Tuning an antibody against a colicin D domain protein

The target is a colicin D C-terminal domain-containing protein from Nostocales, possibly a single domain of it: MTIKYSNKQLLKKFKHAADFGLTGDFNPQRIPEWKNALEAHRISSETLEIMGTFRGRQVIHYFDPKTKLNAIYSEDKDFITAWKLSTQQIQQLETTGNLGGG

The starting antibody Fv, numbered sequentially along its heavy (H:) and light (L:) chains, is: VH: EVKLVESEGGLVQPGSSMKFSCTASGFLFSVFYMAWVRQVPGKGLEWVANIKNNGSSTDYLDSLKSRFIISRDNAKNILYLQMSSLKSEDTATYYCARAFSLYFPLYWGQGTTLTVSS VL: DIVMTQSQKFMSTSVGDRVSVTCKASQNIKTKLAWYQQKPGQSPKALIYSSNARSSGVPDRFTGSGSGTDFTLTINNVQSEDLAYFCQQEFSKPLTFGGGTKLEIK

Here is the predicted structure of the unmutated complex.
Amino acid sequence: MTIKYSNKQLLKKFKHAADFGLTGDFNPQRIPEWKNALEAHRISSETLEIMGTFRGRQVIHYFDPKTKLNAIYSEDKDFITAWKLSTQQIQQLETTGNLGGG
Amino acid sequence: EVKLVESEGGLVQPGSSMKFSCTASGFLFSVFYMAWVRQVPGKGLEWVANIKNNGSSTDYLDSLKSRFIISRDNAKNILYLQMSSLKSEDTATYYCARAFSLYFPLYWGQGTTLTVSS
Amino acid sequence: DIVMTQSQKFMSTSVGDRVSVTCKASQNIKTKLAWYQQKPGQSPKALIYSSNARSSGVPDRFTGSGSGTDFTLTINNVQSEDLAYFCQQEFSKPLTFGGGTKLEIK
Repeated sequence: MTIKYSNKQLLKKFKHAADFGLTGDFNPQRIPEWKNALEAHRISSETLEIMGTFRGRQVIHYFDPKTKLNAIYSEDKDFITAWKLSTQQIQQLETTGNLGGG
Repeated sequence: EVKLVESEGGLVQPGSSMKFSCTASGFLFSVFYMAWVRQVPGKGLEWVANIKNNGSSTDYLDSLKSRFIISRDNAKNILYLQMSSLKSEDTATYYCARAFSLYFPLYWGQGTTLTVSS
Repeated sequence: DIVMTQSQKFMSTSVGDRVSVTCKASQNIKTKLAWYQQKPGQSPKALIYSSNARSSGVPDRFTGSGSGTDFTLTINNVQSEDLAYFCQQEFSKPLTFGGGTKLEIK
């Protein structure tokens, strides 16, 4: 199963890259750096694979309970978004498996 | 609220069959991996089986897989455990569980007791 | 199979005490360890996962630590309802549990 990162989605979600340690201004040459950070997080041995929903749609959450970083992929393995979760968001992930409302 | 309610247990003789159901509510059942875990008197907790969210993949404790079948009905929000050729060592309280991650059952039902005795 | 050993089956303690419950894995399981509490007549309740991540709603008097093969659940301010504790490895199938540690409150 191949994880898919579209450049459009990576660009759109670069606003969250600082959570993953990528500080500083955006430029297009940083897209591979952002993709690599997301992939390193997803395959890390510290990261849990959690079936759930995002805004009502079925997804896979890749959640590291130590860093609180979460990356979300569709069932078809397309990257959707990622950010550092709040305590309330972690509780919601545990109870409902849902993030992004509802 | 997450709720998992196992069907009534019972006393059966060795060689019998039994089927437990677990009715789930308070969450989107078809999204989650589910498990059965049993608590054997004097021996403690023992994992029985896992099933993926769509039912396409199951795993069992090796010693049980010839006799036990985990299944799910996502339209009815029910998890099942079919047990056949029951032995005295199958005597236990059986818990339905919802996994947070594949190998971590986070939410547990109240349990249902099976006694296998001649 | 990965054997999980809780060497102390019983521990005497008093309300308000600090106790440490230990769990040893038969092989390196990294941080893939959960802790459960069980009260008489009740199902297990998850306390800790990934060695030290406290499940939501669990009081901070419960802390988990350790990696590799040696793990500890530390319970501060023991209460009268703190009765039995089990570890479970999350590393590989079959999922395996420790035999449990029962607190006997004086």

All structures and outcomes here are computed predictions, and none has been tested by experiment.

What happens with K to R at position L:32 and S to T at position L:55? L:K32 hydrogen bonds to the backbone of the target's S45, and L:S55 grazes E94 (target residues carry no prefix). Predicted affinity rises, and this design becomes the current lead. L:R32 bonds to the backbone of both S45 and T47 and rests against L48, which H:F100 stops touching. Since L:T55 still only grazes E94, the likelier source of the gain is arginine, whose broad tip can bridge backbone carbonyls.

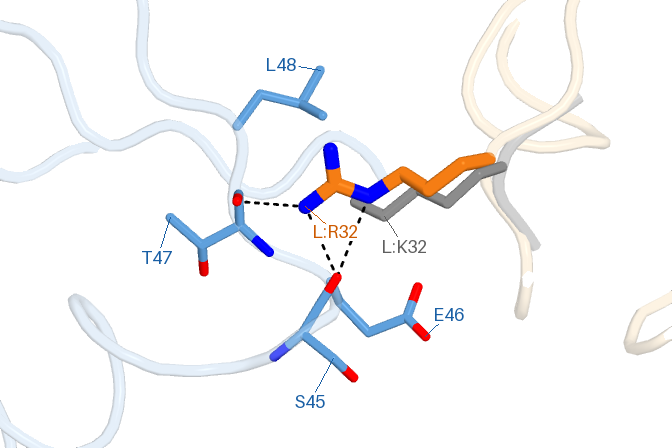
K to R at position L:32, with the old side chain gray, the new one orange, and target S45, E46, T47 and L48 blue. Throughout, dashed lines are the polar contacts of just the one model drawn; the discussion ignores those that don't recur across predictions.

How does that design respond to T to S at position L:31 and T to V at position L:55? L:T31 hydrogen bonds to E46, while L:T55 brushes E94. The result is predicted to bind more tightly, so both substitutions are kept. L:S31 retains the bond, L:V55 remains marginal, and H:V31 loses contact with Q58. These contacts do not explain the improvement.

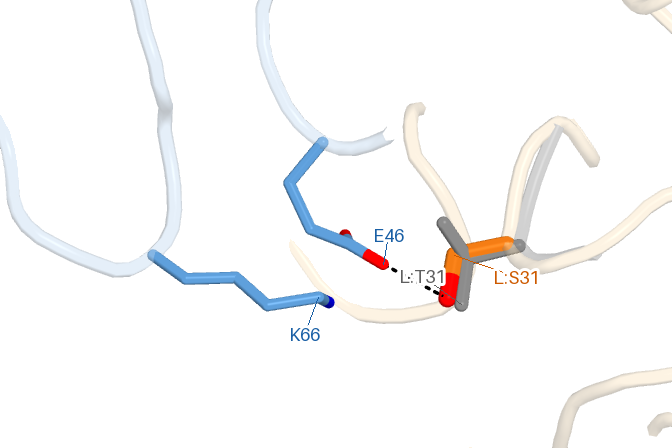
T to S at position L:31, near target E46 and K66.

What does removing hydroxyls do, through Y to F at positions H:107 and L:49? H:Y107 lies against T95, and L:Y49 packs against L48 and P65 while hydrogen bonding to E94. Predicted affinity is lower, and the current lead stands. Both rings keep their packing, but L:F49 cannot bond to E94. That is a plausible cause, though this trial does not separate the substitutions.

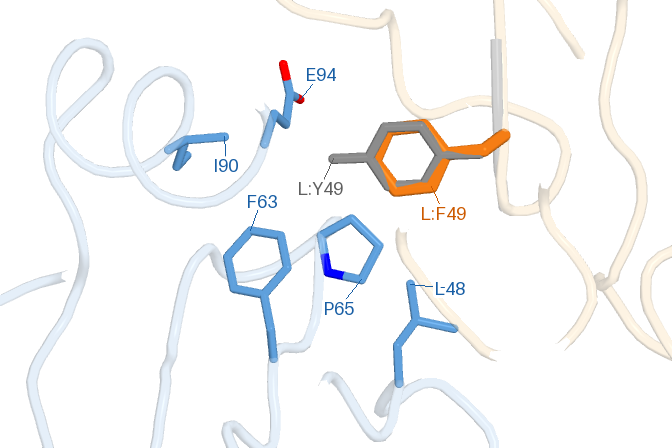
Y to F at position L:49, among target L48, P65 and E94.

What follows from F to N at position H:27 with F to I at position H:100? H:F27 has no lasting contact with the target, whereas H:F100 sits against I50, L93 and E94. Predicted affinity falls sharply, and neither substitution is kept. H:N27 stays off the target, and H:I100 reaches I50 and E94 but not L93. H:L28 gains T96, while H:V31 loses T53 and H:S101 loses L48. Isoleucine probably fills this largely hydrophobic patch less well than a ring.

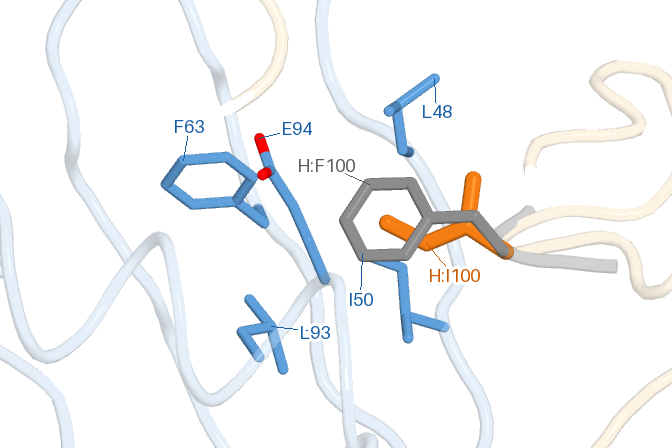
F to I at position H:100, facing target I50, L93 and E94.

How do bulkier residues fare, with S to L at position H:101, L to R at position H:102 and S to Y at position L:56? H:S101 touches L48 and H:L102 skims E49. L:S56 touches Q91 and bonds to E94 through both backbone and side chain. This design is predicted to bind much more weakly and is set aside. H:L101 adds I50, and L:Y56 adds T87 and a bond to Q91, but H:R102 finds no stable partner. The side-chain bond from L:56 to E94 disappears, as do the L:R32 backbone bonds and the L:K30 contact with S45. The lost polar contacts seem to outweigh the added packing.

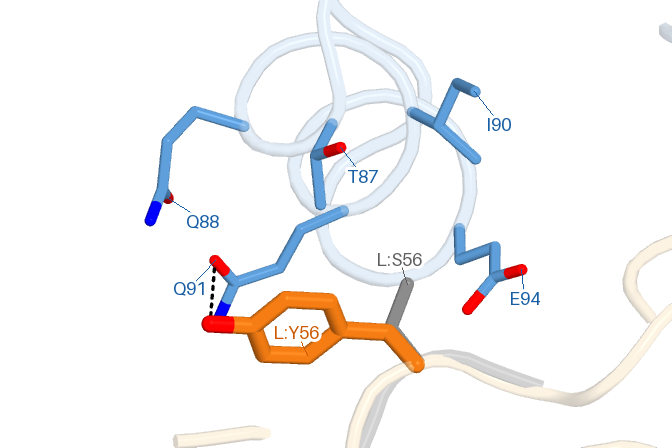
S to Y at position L:56, beside target T87, Q91 and E94.

What about N to M at position L:52 and V to I at position L:55? L:N52 hydrogen bonds to K66, and L:V55 only just reaches E94. Predicted affinity is essentially unchanged, so the current lead stays. L:M52 lies along P65 and K66, and L:I55 presses on E94, but the bonds from L:52 to K66 and from L:Y49 to E94 are gone. Here extra packing may roughly pay for the missing bonds.

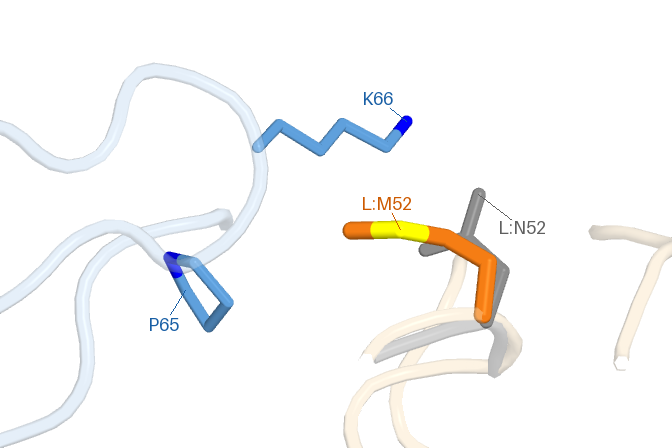
N to M at position L:52, next to target P65 and K66.

What comes of F to V at position H:100, N to Y at position L:52 and R to N at position L:54? H:F100 covers I50, L93 and E94, L:N52 bonds to K66, and L:R54 grazes E94. Predicted affinity is far lower, and all three are dropped. H:V100 holds only I50, L:Y52 touches K66 without bonding, L:N54 stays peripheral, and H:V31 loses T53. The smaller side chain at H:100 is again the main suspect.

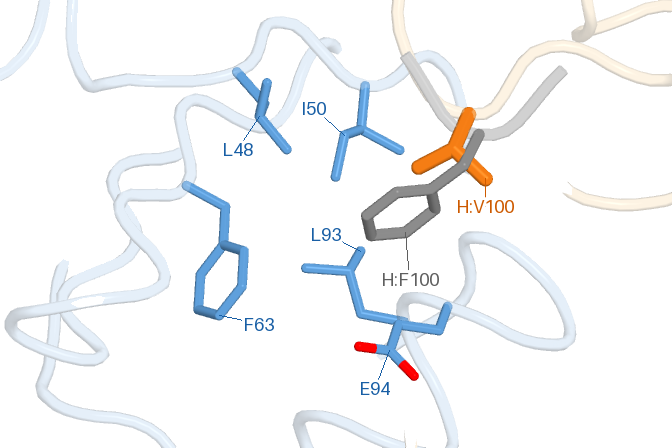
F to V at position H:100, with target I50, L93 and E94.

Where do V to I at position H:31 and Y to E at position H:107 take the design? H:V31 rests on G52 and T53, and H:Y107 on T95. It is predicted to bind more weakly, so the pair is discarded. H:I31 keeps the same partners, but H:E107 leaves the target. Glutamate is costly to remove from water and may be a poor neighbor for this helix.

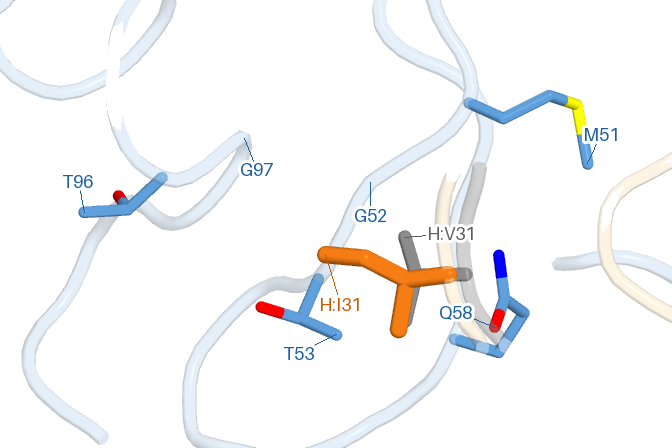
V to I at position H:31, near target G52 and T53.

What is the effect of S to I at position H:30, V to L at position H:31 and S to I at position H:101? H:S30 brushes Q58, H:V31 meets G52 and T53, and H:S101 meets L48. Predicted affinity falls steeply, leaving the current lead in place. The complex cannot be modelled reliably, so there are no new contacts to inspect. Crowding by the larger side chains is one possibility.

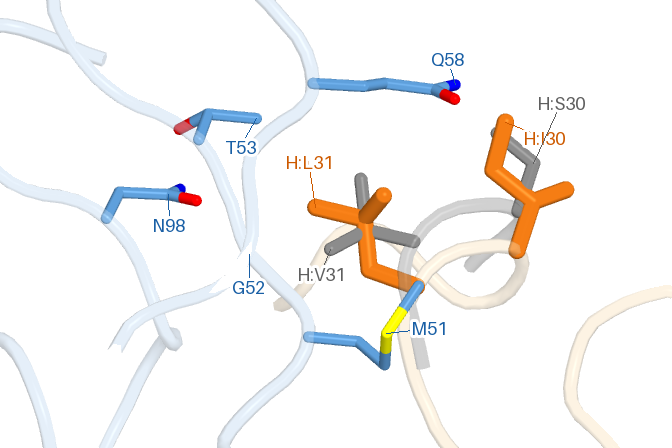
V to L at position H:31 and S to I at position H:30, near target G52, T53 and Q58.

How does the design fare with R to K at position L:32, A to M at position L:53 and V to L at position L:55? L:R32 bonds to the S45 and T47 backbone and touches L48, L:A53 touches P65, and L:V55 grazes E94. It is predicted to bind far more weakly and is not kept. L:K32 adds contact with E46 but loses the T47 bond, and H:S101 loses L48. Meanwhile L:M53 gains I90, L:L55 and L:Y49 pack against E94, and L:K30 bonds to S45. The result fits a preference for arginine at L:32, although the added bulk could also disturb the fit.

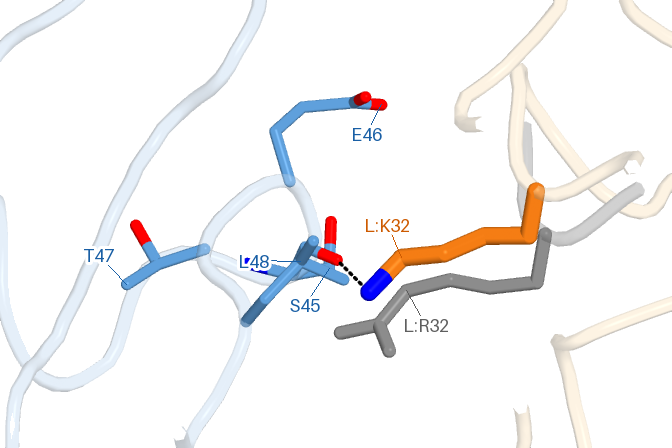
R to K at position L:32, along target S45, E46, T47 and L48.

What do S to V at position H:101, L to F at position H:102 and S to T at position L:56 bring? H:S101 contacts L48, H:L102 skims E49, and L:S56 contacts Q91 and bonds to E94. Predicted affinity is much lower, and the current lead is retained. No trustworthy arrangement emerges to show why. Each enlargement of H:S101 so far accompanies a large loss, which suggests limited room, but other substitutions are always present.

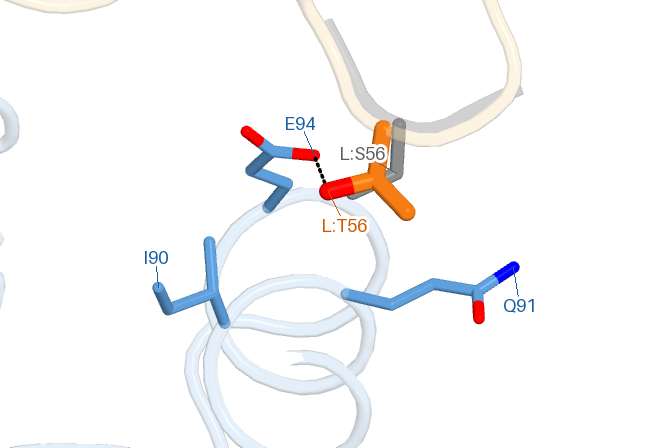
S to T at position L:56, beside target I90, Q91 and E94.

What if Y to K at position H:33 accompanies F to I at position H:100? H:Y33 lies on M51, and H:F100 on I50, L93 and E94. Predicted affinity falls a long way, and both are discarded. The antibody's placement is too uncertain to read contacts. Isoleucine at H:100 also appears in an earlier large loss, so the lysine need not be responsible.

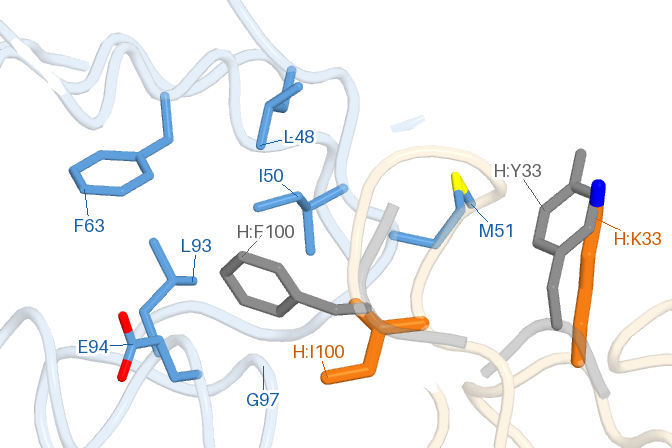
F to I at position H:100 and Y to K at position H:33, with target I50, M51, L93 and E94.

How do L to I at position H:102 and Y to Q at position H:107 compare with the current lead? H:L102 skims E49, and H:Y107 rests on T95. Predicted affinity holds about level, and neither is adopted. H:I102 still skims E49, H:Q107 only brushes E94 and T95, and H:V31 and H:S101 lose T53 and L48 respectively. The ring at H:107 thus seems dispensable, so any cost of the earlier glutamate may lie in its charge.

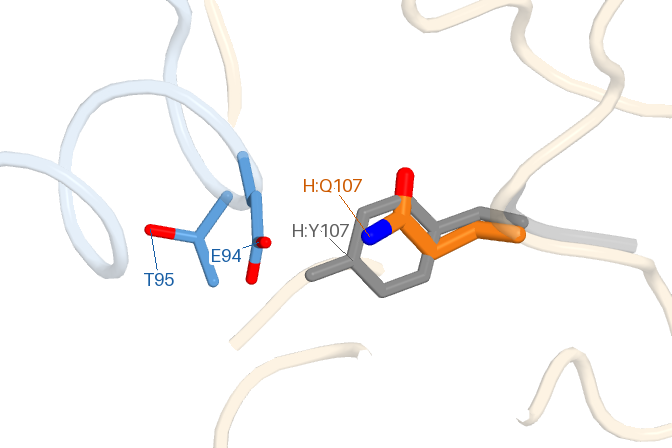
Y to Q at position H:107, near target E94 and T95.

What results from R to S at position H:98, K to L at position L:30 and S to G at position L:31? H:R98 hydrogen bonds to the backbone of E94 and T95, L:K30 touches S45, and L:S31 bonds to E46. The design is predicted to bind much more weakly and is dropped. Its geometry is unresolved, but serine is probably too short to replace arginine at the helix end, and glycine has no hydroxyl to offer E46.

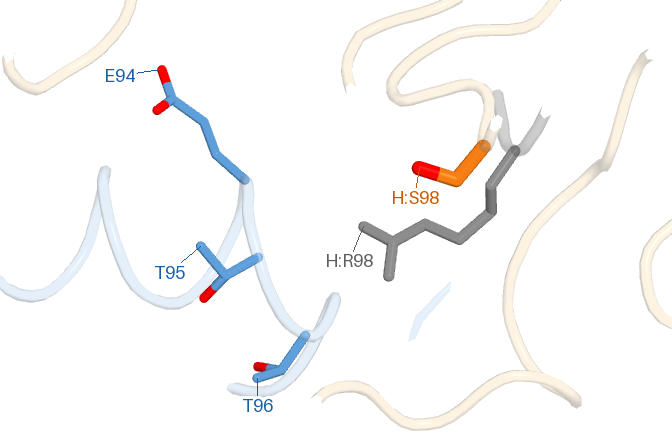
R to S at position H:98, by target E94, T95 and T96.

What happens when F to G at position H:100 joins Y to F at position L:49? H:F100 packs against I50, L93 and E94, and L:Y49 touches L48 and P65 and bonds to E94. Predicted affinity is far lower, so the current lead stands. There is no dependable model of this complex. Glycine presumably leaves the hydrophobic patch uncovered, and the missing hydroxyl may add to the cost.

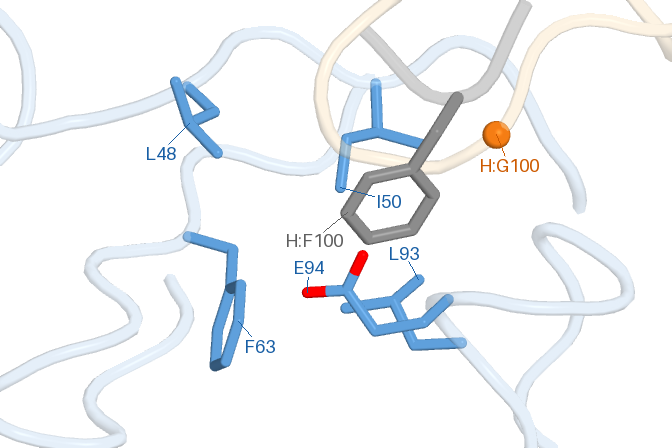
F to G at position H:100, facing target I50, L93 and E94.

What comes of F to K at position H:32, Y to H at position H:33 and E to M at position L:90? H:F32 lies against T96 and G97, H:Y33 against M51, and L:E90 has no consistent target partner. Predicted affinity rises, and all three enter the current lead. H:K32 trades the old packing for a hydrogen bond to the M51 backbone, H:H33 keeps M51, and L:M90 reaches L48. H:V31 shifts from T53 to Q58, and H:S101 loses L48. Either the new bond or the replacement of an acid near hydrophobic L48 could explain the gain, but neither is tested alone.

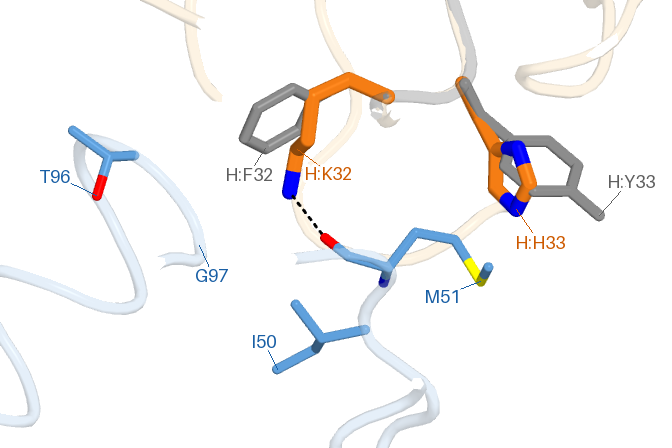
F to K at position H:32 and Y to H at position H:33, with target I50, M51, T96 and G97.

How does this design take L to Y at position H:28, Y to H at position L:49 and S to I at position L:50? H:L28 grazes T53 and N98. L:Y49 packs against L48, P65 and E94 and bonds to E94, while the L:S50 backbone bonds to K66. Predicted affinity falls, and none is kept. H:Y28 settles on T53 and N98, L:I50 meets L48, P65 and K66 without the bond, and H:S101 regains L48. However, L:H49 retains only P65, and both L:R32 and L:M90 lose L48. Histidine may be too short, and isoleucine may displace better partners of L48.

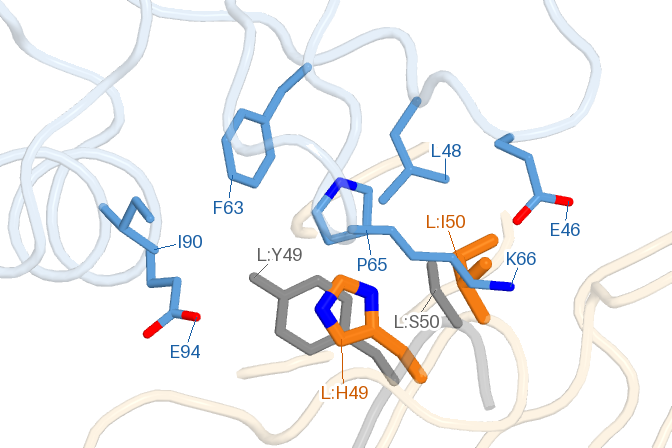
S to I at position L:50 and Y to H at position L:49, among target L48, P65, K66 and E94.

What about F to N at position H:100 with L to K at position H:106? H:F100 now contacts L48, I50, L93 and E94, and H:L106 contacts E94. This design is predicted to bind far more weakly, and the current lead remains. No reliable placement is found, but polar side chains probably suit this nonpolar packing poorly.

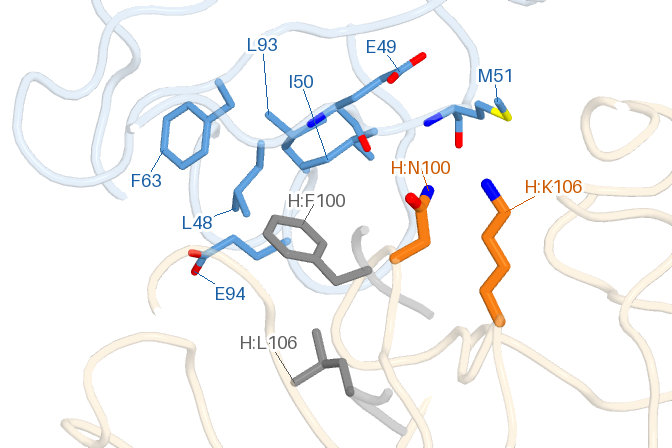
F to N at position H:100 and L to K at position H:106, with target L48, I50, L93 and E94.

The best design overall carries H:K32, H:H33, L:S31, L:R32, L:V55 and L:M90. Its interface is modelled with confidence, and it is predicted to bind far more tightly than the start. Its sequence is: VH: EVKLVESEGGLVQPGSSMKFSCTASGFLFSVKHMAWVRQVPGKGLEWVANIKNNGSSTDYLDSLKSRFIISRDNAKNILYLQMSSLKSEDTATYYCARAFSLYFPLYWGQGTTLTVSS VL: DIVMTQSQKFMSTSVGDRVSVTCKASQNIKSRLAWYQQKPGQSPKALIYSSNARVSGVPDRFTGSGSGTDFTLTINNVQSEDLAYFCQQMFSKPLTFGGGTKLEIK

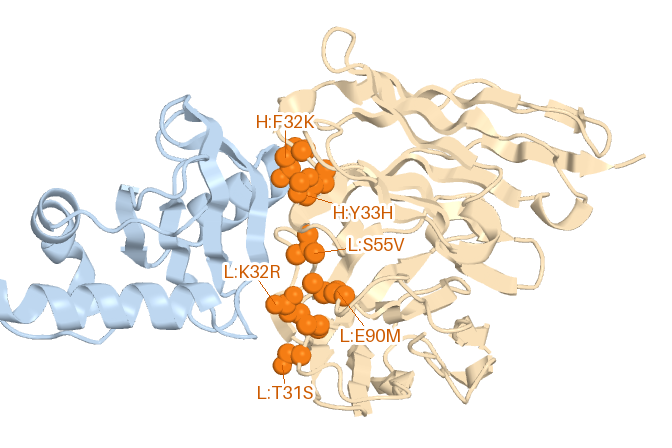
The whole final complex, with the target pale blue, the binder pale orange, and side chains that differ from the start as orange spheres.

What, then, does this target want from a binder? The predictions favor phenylalanine at H:100, covering L48, I50, L93 and E94. Every smaller or polar replacement accompanies a large loss, though always alongside other substitutions. They also favor long, basic side chains that bond to the target's backbone: L:R32 at S45 and T47, H:R98 at E94 and T95, and perhaps H:K32 at M51. Around E94 they favor the hydroxyls of L:Y49 and L:S56. Serine at L:31 beside E46, methionine at L:90 beside L48, histidine at H:33 against M51 and valine at L:55 belong to favorable combinations, with their separate effects unknown.

Positions L:52, L:55, H:102 and H:107 tolerate some change. The predictions argue against shrinking H:100 and, less certainly, against enlarging H:101 or placing an acid at H:107. Extra packing gained by enlarging side chains at the expense of existing hydrogen bonds at best breaks even in predicted affinity.